User: The MSP domain of human motile sperm domain-containing protein 2 presents strands and loops where backbone groups and small polar side chains mix with hydrophobic ones. How can a nanobody satisfy both kinds of chemistry?

Target: LLHISPAEELYFGSTESGEKKTLIVLTNVTKNIVAFKVRTTAPEKYRVKPSNSSCDPGASVDIVVSPHGGLTVSAQDRFLIMAAEMEQSSGTGPAELTQFWKEVPRNKVMEHRLRCHTV

Starting nanobody: QWQLVESGGGLVQAGGSLRLSCTASGFTFGPHRMGWYRQTAGNEREWVALIAISGFTLYADSVKGRFTISRDNAKNTVYLQMNSLKPEDTAVYYCTAEVFDPSLGRYVLYWGQGTPVTVSS

Predicted complex (target, then binder):
């Protein structure tokens, strides 16, 4: 459905500007738009951008994850990417994505789990 | 047969610079993210930097501001410019490449043989 990088583990580092973050890249290898959302065990600790969106056929999306200032990454923190194909779509705005997630069968949802490296 | 070939290591005095390079070849798919790790004797490997195919970069706190990672996608080559070197930077530096494996249906991280860097005081 989606090819997801990294495969298993997030490394948090600094950008050239000094911001602490990590990168997840999703690549949609299907002929349909893929809806995705990101969940975490520590939602108040992390800013995830975007956290609920879509990826066009053949496209890639960069998801940037940052701890809020003063908070540290824990090896116990987990991230879950949920994704499903949107075989019929009248749009991908917030309302349309919300309705899609209410209606999508559970067996059509792909899940990808990432843990955090802290050393 | 795939290869990751590192070069540019050696001996340098503290405050000096080195430039490491690493070329990926023989892979069916071009590498997605590339990066560098380092390891001192008796310790676990430490992540140093990564660069995505898009050019997005991240650095470990211990090297930020001193090291710069870059890549040439046409040559499948990653570089690590190491400035203001300190004795604590002494390690074997490993190149890495994340490459999609269609038989597994996922990315796999591949490792070079390592290039030693010694920073003398």
């Amino acid at each position: 459905l989606l090819h997801i990088s990294p495969a298993e583990e997030l490394y948090f580092g600094s950008t050239e500007s000094g911001e602490k973050k990590t990168l997840i890249v999703l690549t949609n290898v299907t002929k349909n738009i893929v809806a995705f959302k990101v969940r975490t065990t520590a939602p108040e600790k992390y800013r995830v951008k975007p956290s609920n969106s879509s990826c066009d056929p053949g496209a890639s999306v960069d998801i940037v994850v940052s701890p809020h200032g003063g908070l540290t990454v824990s090896a116990q923190d987990r991230f879950l990417i949920m994704a499903a194909e949107m075989e019929q779509s009248s749009g991908t705005g917030p309302a349309e994505l919300t309705q899609f997630w209410k209606e999508v069968p559970r067996n059509k949802v792909m899940e990808h789990r990432l843990r955090c490296h802290t050393v | 047969q795939w290869q990751l070939v590192e070069s540019g290591g050696g001996l340098v005095q503290a405050g000096g610079s080195l430039r490491l390079s690493c070329t990926a070849s023989g892979f069916t798919f071009g590498p997605h993210r590339m990066g560098w790790y380092r390891q001192t004797a008796g310790n676990e490997r430490e992540w140093v930097a990564l660069i995505a195919i898009s050019g997005f970069t991240l650095y470990a706190d211990s090297v930020k501001g001193r090291f710069t990672i870059s890549r040439d996608n046409a040559k499948n080559t990653v570089y690590l410019q190491m400035n203001s070197l300190k004795p604590e930077d002494t390690a074997v530096y490993y190149c890495t490449a994340e490459v999609f494996d269609p038989s597994l249906g996922r990315y796999v991280l591949y490792w070079g043989q390592g290039t030693p860097v010694t920073v003398s005081s």

Expert: It must bury nonpolar surface while replacing the hydrogen bonds that polar groups make with water. All structures and outcomes here are computed predictions, with no lab measurement behind them. Numbering is sequential along each chain, not by an antibody scheme.

User: Binder Tyr59, in CDR2, shares a backbone-to-backbone hydrogen bond with target Ser14. Would ordering Y59L give me a better binder?

Expert: No, an equivalent one is predicted, so the start remains the running best. Leucine keeps that bond, probably because it needs no particular side chain. Some other contacts disappear, including binder Asp61's bond to target Ser14.

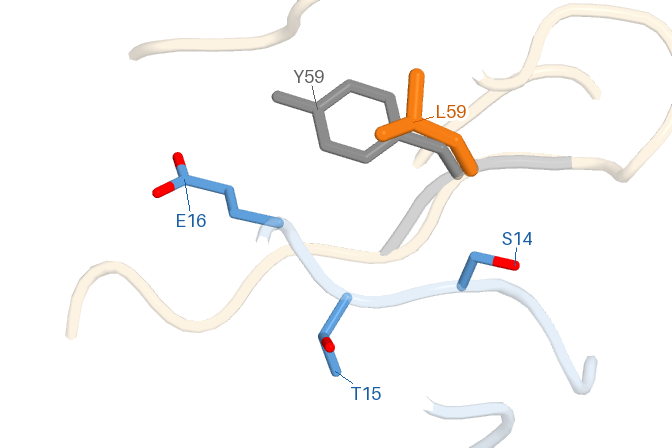
Y59L beside target Ser14, Thr15 and Glu16, with the old side chain gray, the new one orange and target residues blue. Dashes in these pictures mark polar contacts in a single prediction; the description keeps to bonds found in a majority of the models.

User: Binder Phe100, in CDR3, rests against target His3. After F100Y, does binding go down?

Expert: Yes, predicted binding goes down slightly, so Phe100 stays. Tyrosine keeps the contact and adds a hydrogen bond to His3, which may not repay the cost of taking its hydroxyl out of water.

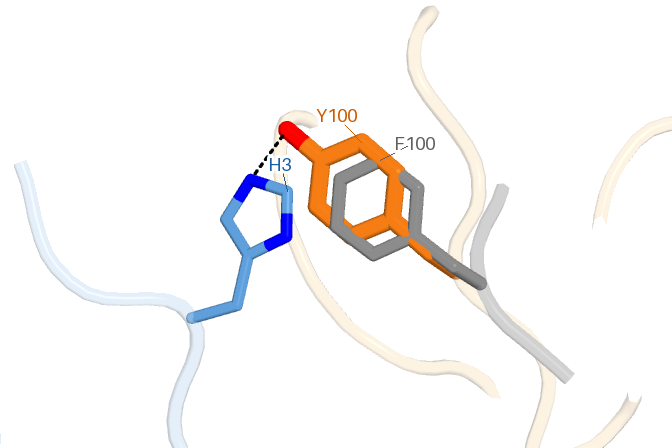
F100Y beside target His3.

User: Judge F100H, replacing the same ring against target His3: does binding drop?

Expert: Yes, it is predicted to drop. The mutant cannot be placed reliably, so its contacts are unknown. Both results suggest a preference for a nonpolar ring here.

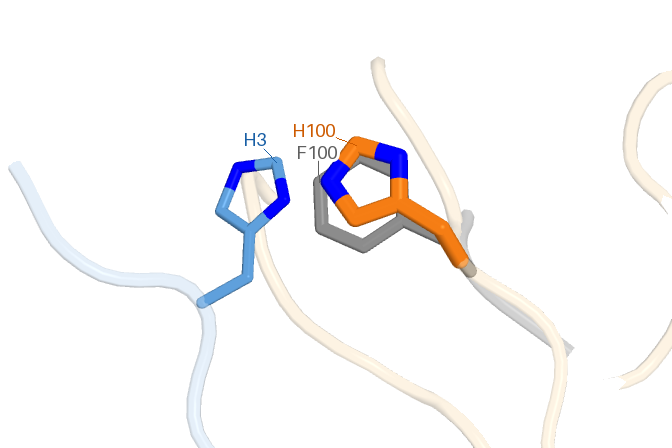
F100H beside target His3.

User: In CDR1, binder His32 touches target Val25. Binder Arg33 touches target Pro6 and hydrogen-bonds to Ser5's side chain and the backbones of Ser5 and Leu23. Does H32L with R33I favour or disfavour binding?

Expert: The pair disfavours predicted binding and is dropped. Both new side chains meet target Val25, but the arginine's bonds vanish, as does binder Tyr37's bond to target Tyr11. Those losses are a plausible cause, though neither substitution is isolated.

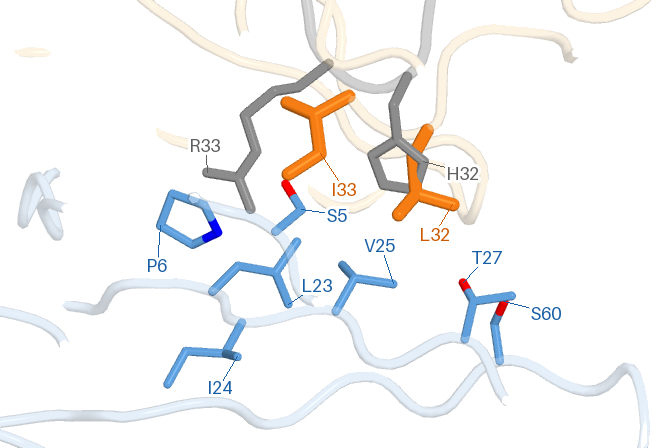
H32L and R33I near target Ser5, Pro6, Leu23 and Val25.

User: Binder Leu58, in CDR2, lies against target Gly13, Thr15, Lys21 and Thr22. Does L58I strengthen the hold?

Expert: Yes, it greatly strengthens predicted binding and becomes the running best. Ile58 lies along target Phe12, Gly13, Ser14 and Thr15, while binder Phe56 trades target Thr15 for Thr22. Branching nearer the backbone may fit this strand better.

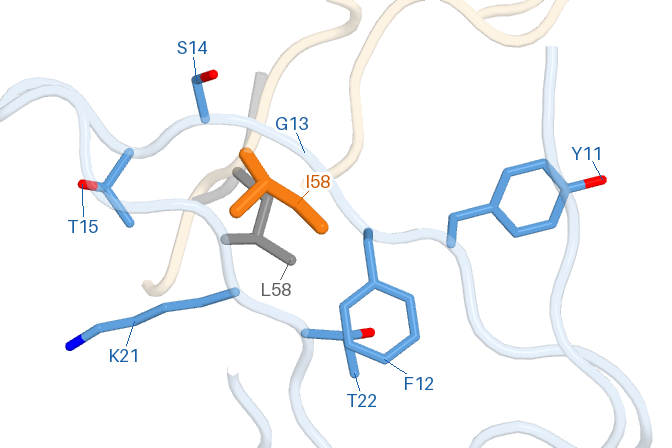
L58I beside target Phe12 to Thr15, Lys21 and Thr22.

User: Binder Tyr107, in CDR3, covers target His3, Ile4 and Ser5. Would Y107F outcompete the running best?

Expert: Plausibly not; they are predicted to be evenly matched, and Tyr107 stays. Phenylalanine covers the same residues, suggesting that the ring matters more than the hydroxyl.

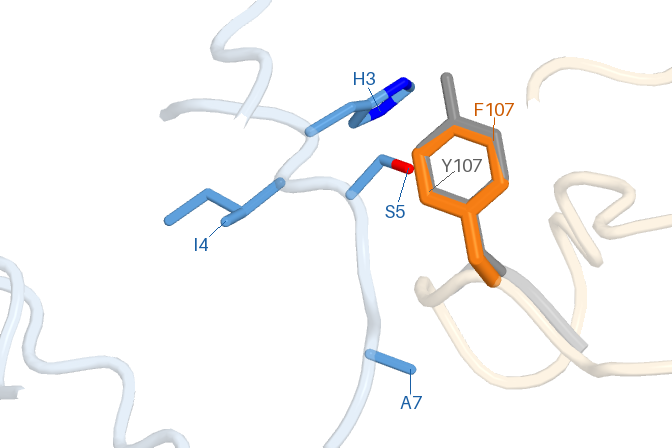
Y107F beside target His3, Ile4 and Ser5.

User: Would ordering Y107W, replacing that same tyrosine, give me a better binder?

Expert: No, a far worse one is predicted. No dependable binding arrangement emerges, so it is only a guess that tryptophan is too bulky for a space that accepts either smaller ring.

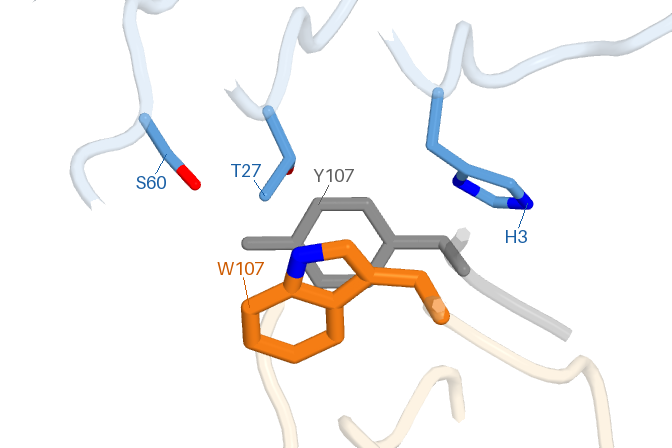
Y107W, with the old binder laid onto the new pose, near target His3, Thr27 and Ser60.

User: Binder Arg33 bonds to target Ser5 and Leu23, Thr57 in CDR2 grazes target Ser14 to Glu16, and Ile58 lines target Phe12 to Thr15. After R33A, T57K and I58Q together, does binding go down?

Expert: Yes, modelled binding goes down, and none is kept. Lys57 forms a salt bridge with target Glu16. Gln58 touches target Gly13 and bonds to Thr22 and the backbones of Tyr11 and Lys21. Ala33 has no lasting contact. The new polar links apparently cannot replace the arginine's bonds and isoleucine's packing, though the blame cannot be divided.

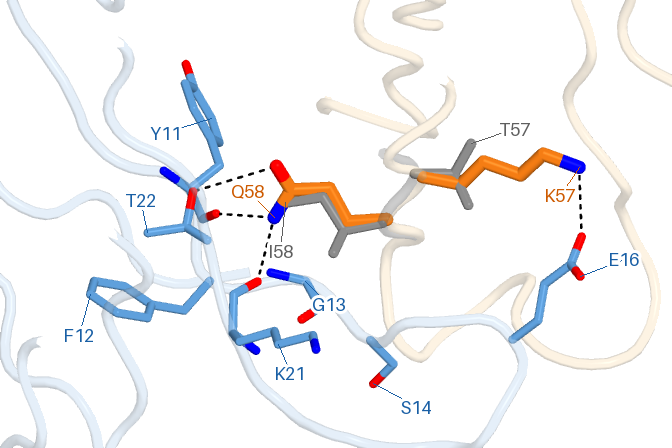
I58Q and T57K near target Tyr11, Glu16, Lys21 and Thr22.

User: Binder Glu98, in CDR3, hydrogen-bonds to target Ser5 and the backbone of Ala7. Judge E98W: does binding drop?

Expert: Yes, predicted binding drops sharply, and the mutant's placement is uncertain. Tryptophan cannot accept hydrogen bonds as a carboxylate does, and its bulk may also interfere.

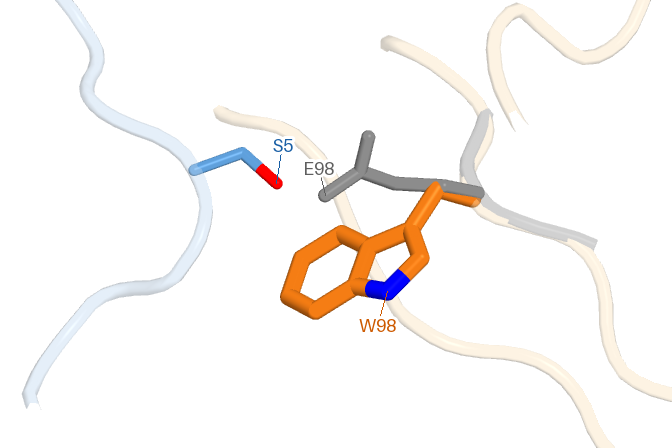
E98W, with the old binder laid onto the new pose, near target Ser5.

User: Binder Thr57 only brushes target Ser14, Thr15 and Glu16. Comment on whether T57N favours or disfavours binding.

Expert: It favours predicted binding and joins L58I in the running best. Asn57 brushes the same residues, so the contacts do not explain the gain.

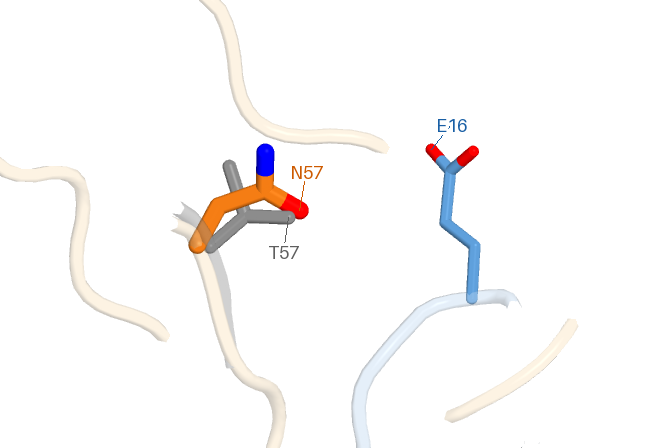
T57N beside target Glu16.

User: Binder Arg33 still bonds to target Ser5 and Leu23 and touches Pro6. Does R33L strengthen the hold?

Expert: No, computed binding gets much weaker. Leu33 merely skims target Ser5 and Pro6, and its side chain cannot hydrogen-bond. New contacts elsewhere, including binder Ser54's bond to target Asp62, apparently cannot compensate. This single substitution supports the inference that the arginine's bonds anchor the interface.

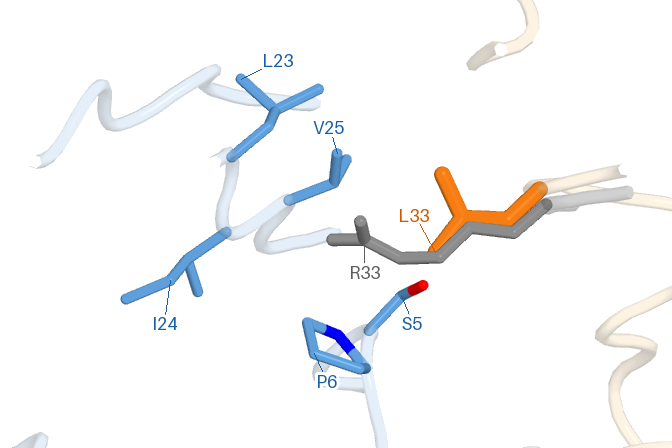
R33L near target Ser5, Pro6 and Leu23.

User: Binder His32 touches target Val25, while Leu109, in CDR3, has no stable target contact. Would H32Q with L109K outcompete the running best?

Expert: Yes, it is predicted to, and both are carried forward. Gln32 keeps the Val25 contact, Lys109 just reaches target Tyr11, and binder Glu98 now meets target Pro6. Polar side chains may suit these positions, but neither substitution can be credited alone.

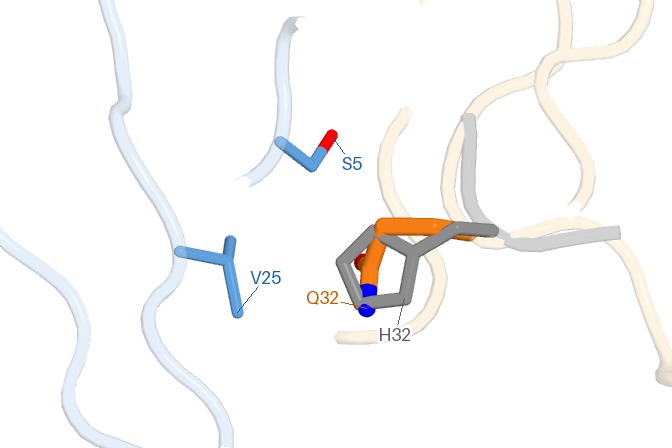
H32Q beside target Ser5 and Val25.

User: Binder Phe29 and Gly30, in CDR1, make no lasting target contact, and Asn57 grazes target Ser14 to Glu16. Would ordering F29S, G30S and N57A together give me a better binder?

Expert: Yes, a slightly better one is predicted, and it becomes the running best. Neither serine engages the target, and Ala57 only skims target Ser14 and Thr15, leaving the small gain unexplained.

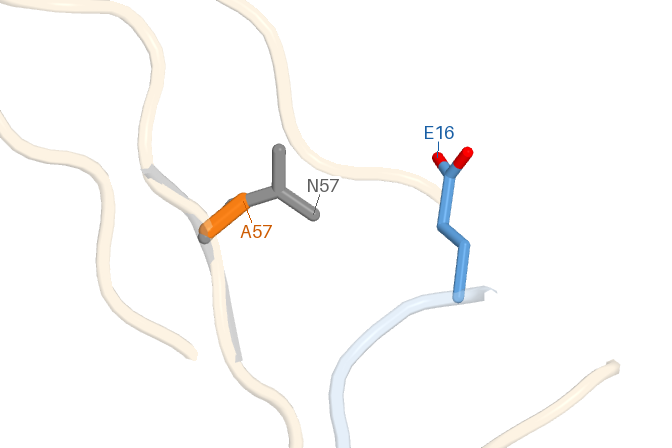
N57A beside target Glu16.

User: In CDR2, binder Phe56 rests on target Lys21, Thr22 and Leu23, and Tyr59 retains its backbone bond to target Ser14. After F56T with Y59L, does binding go down?

Expert: Yes, predicted binding falls steeply, so neither is kept. Leu59 preserves its bond, but Thr56 reaches only target Leu23, and binder Ile58 and Tyr37 also lose packing. Losing the Phe56 ring is the likelier cause, since Y59L alone is neutral, albeit in the starting design.

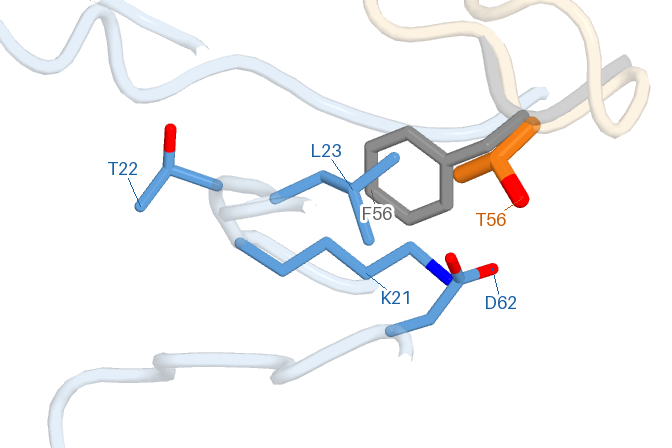
F56T near target Lys21, Thr22 and Leu23.

User: Which design is best overall, and what does this target want?

Expert: The best carries F29S, G30S, H32Q, T57A, L58I and L109K. It has a confidently modelled interface and is predicted to bind far better than the start.

Final sequence: QWQLVESGGGLVQAGGSLRLSCTASGFTSSPQRMGWYRQTAGNEREWVALIAISGFAIYADSVKGRFTISRDNAKNTVYLQMNSLKPEDTAVYYCTAEVFDPSLGRYVKYWGQGTPVTVSS

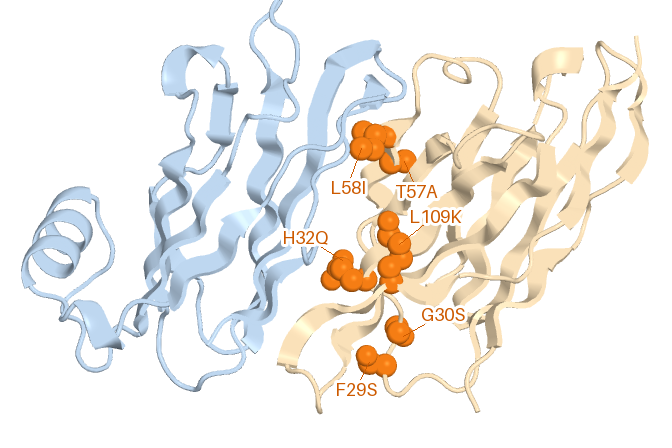
The final complex, with the target pale blue, the binder pale orange and side chains that differ from the start as orange spheres.

The predictions favour a polar anchor flanked by nonpolar packing. Binder Arg33 and Glu98 supply hydrogen bonds to target Ser5 and nearby backbone. Branched Ile58 suits the target strand around Gly13, and the Phe56 ring covers target Lys21 to Leu23. Near target His3, binder position 100 prefers phenylalanine, while 107 accepts tyrosine or phenylalanine.

Binder framework residues Tyr37 and Trp47 meet target Tyr11, and binder Asp61 pairs with target Lys20, though no mutant tests these positions. Binder position 59 bonds through its backbone and tolerates leucine, while 57 does well with asparagine or, alongside other substitutions, alanine.

The predictions argue against hydrophobic replacements for Arg33, tryptophan at 98 or 107, more polar rings at 100 and, probably, a small side chain at 56.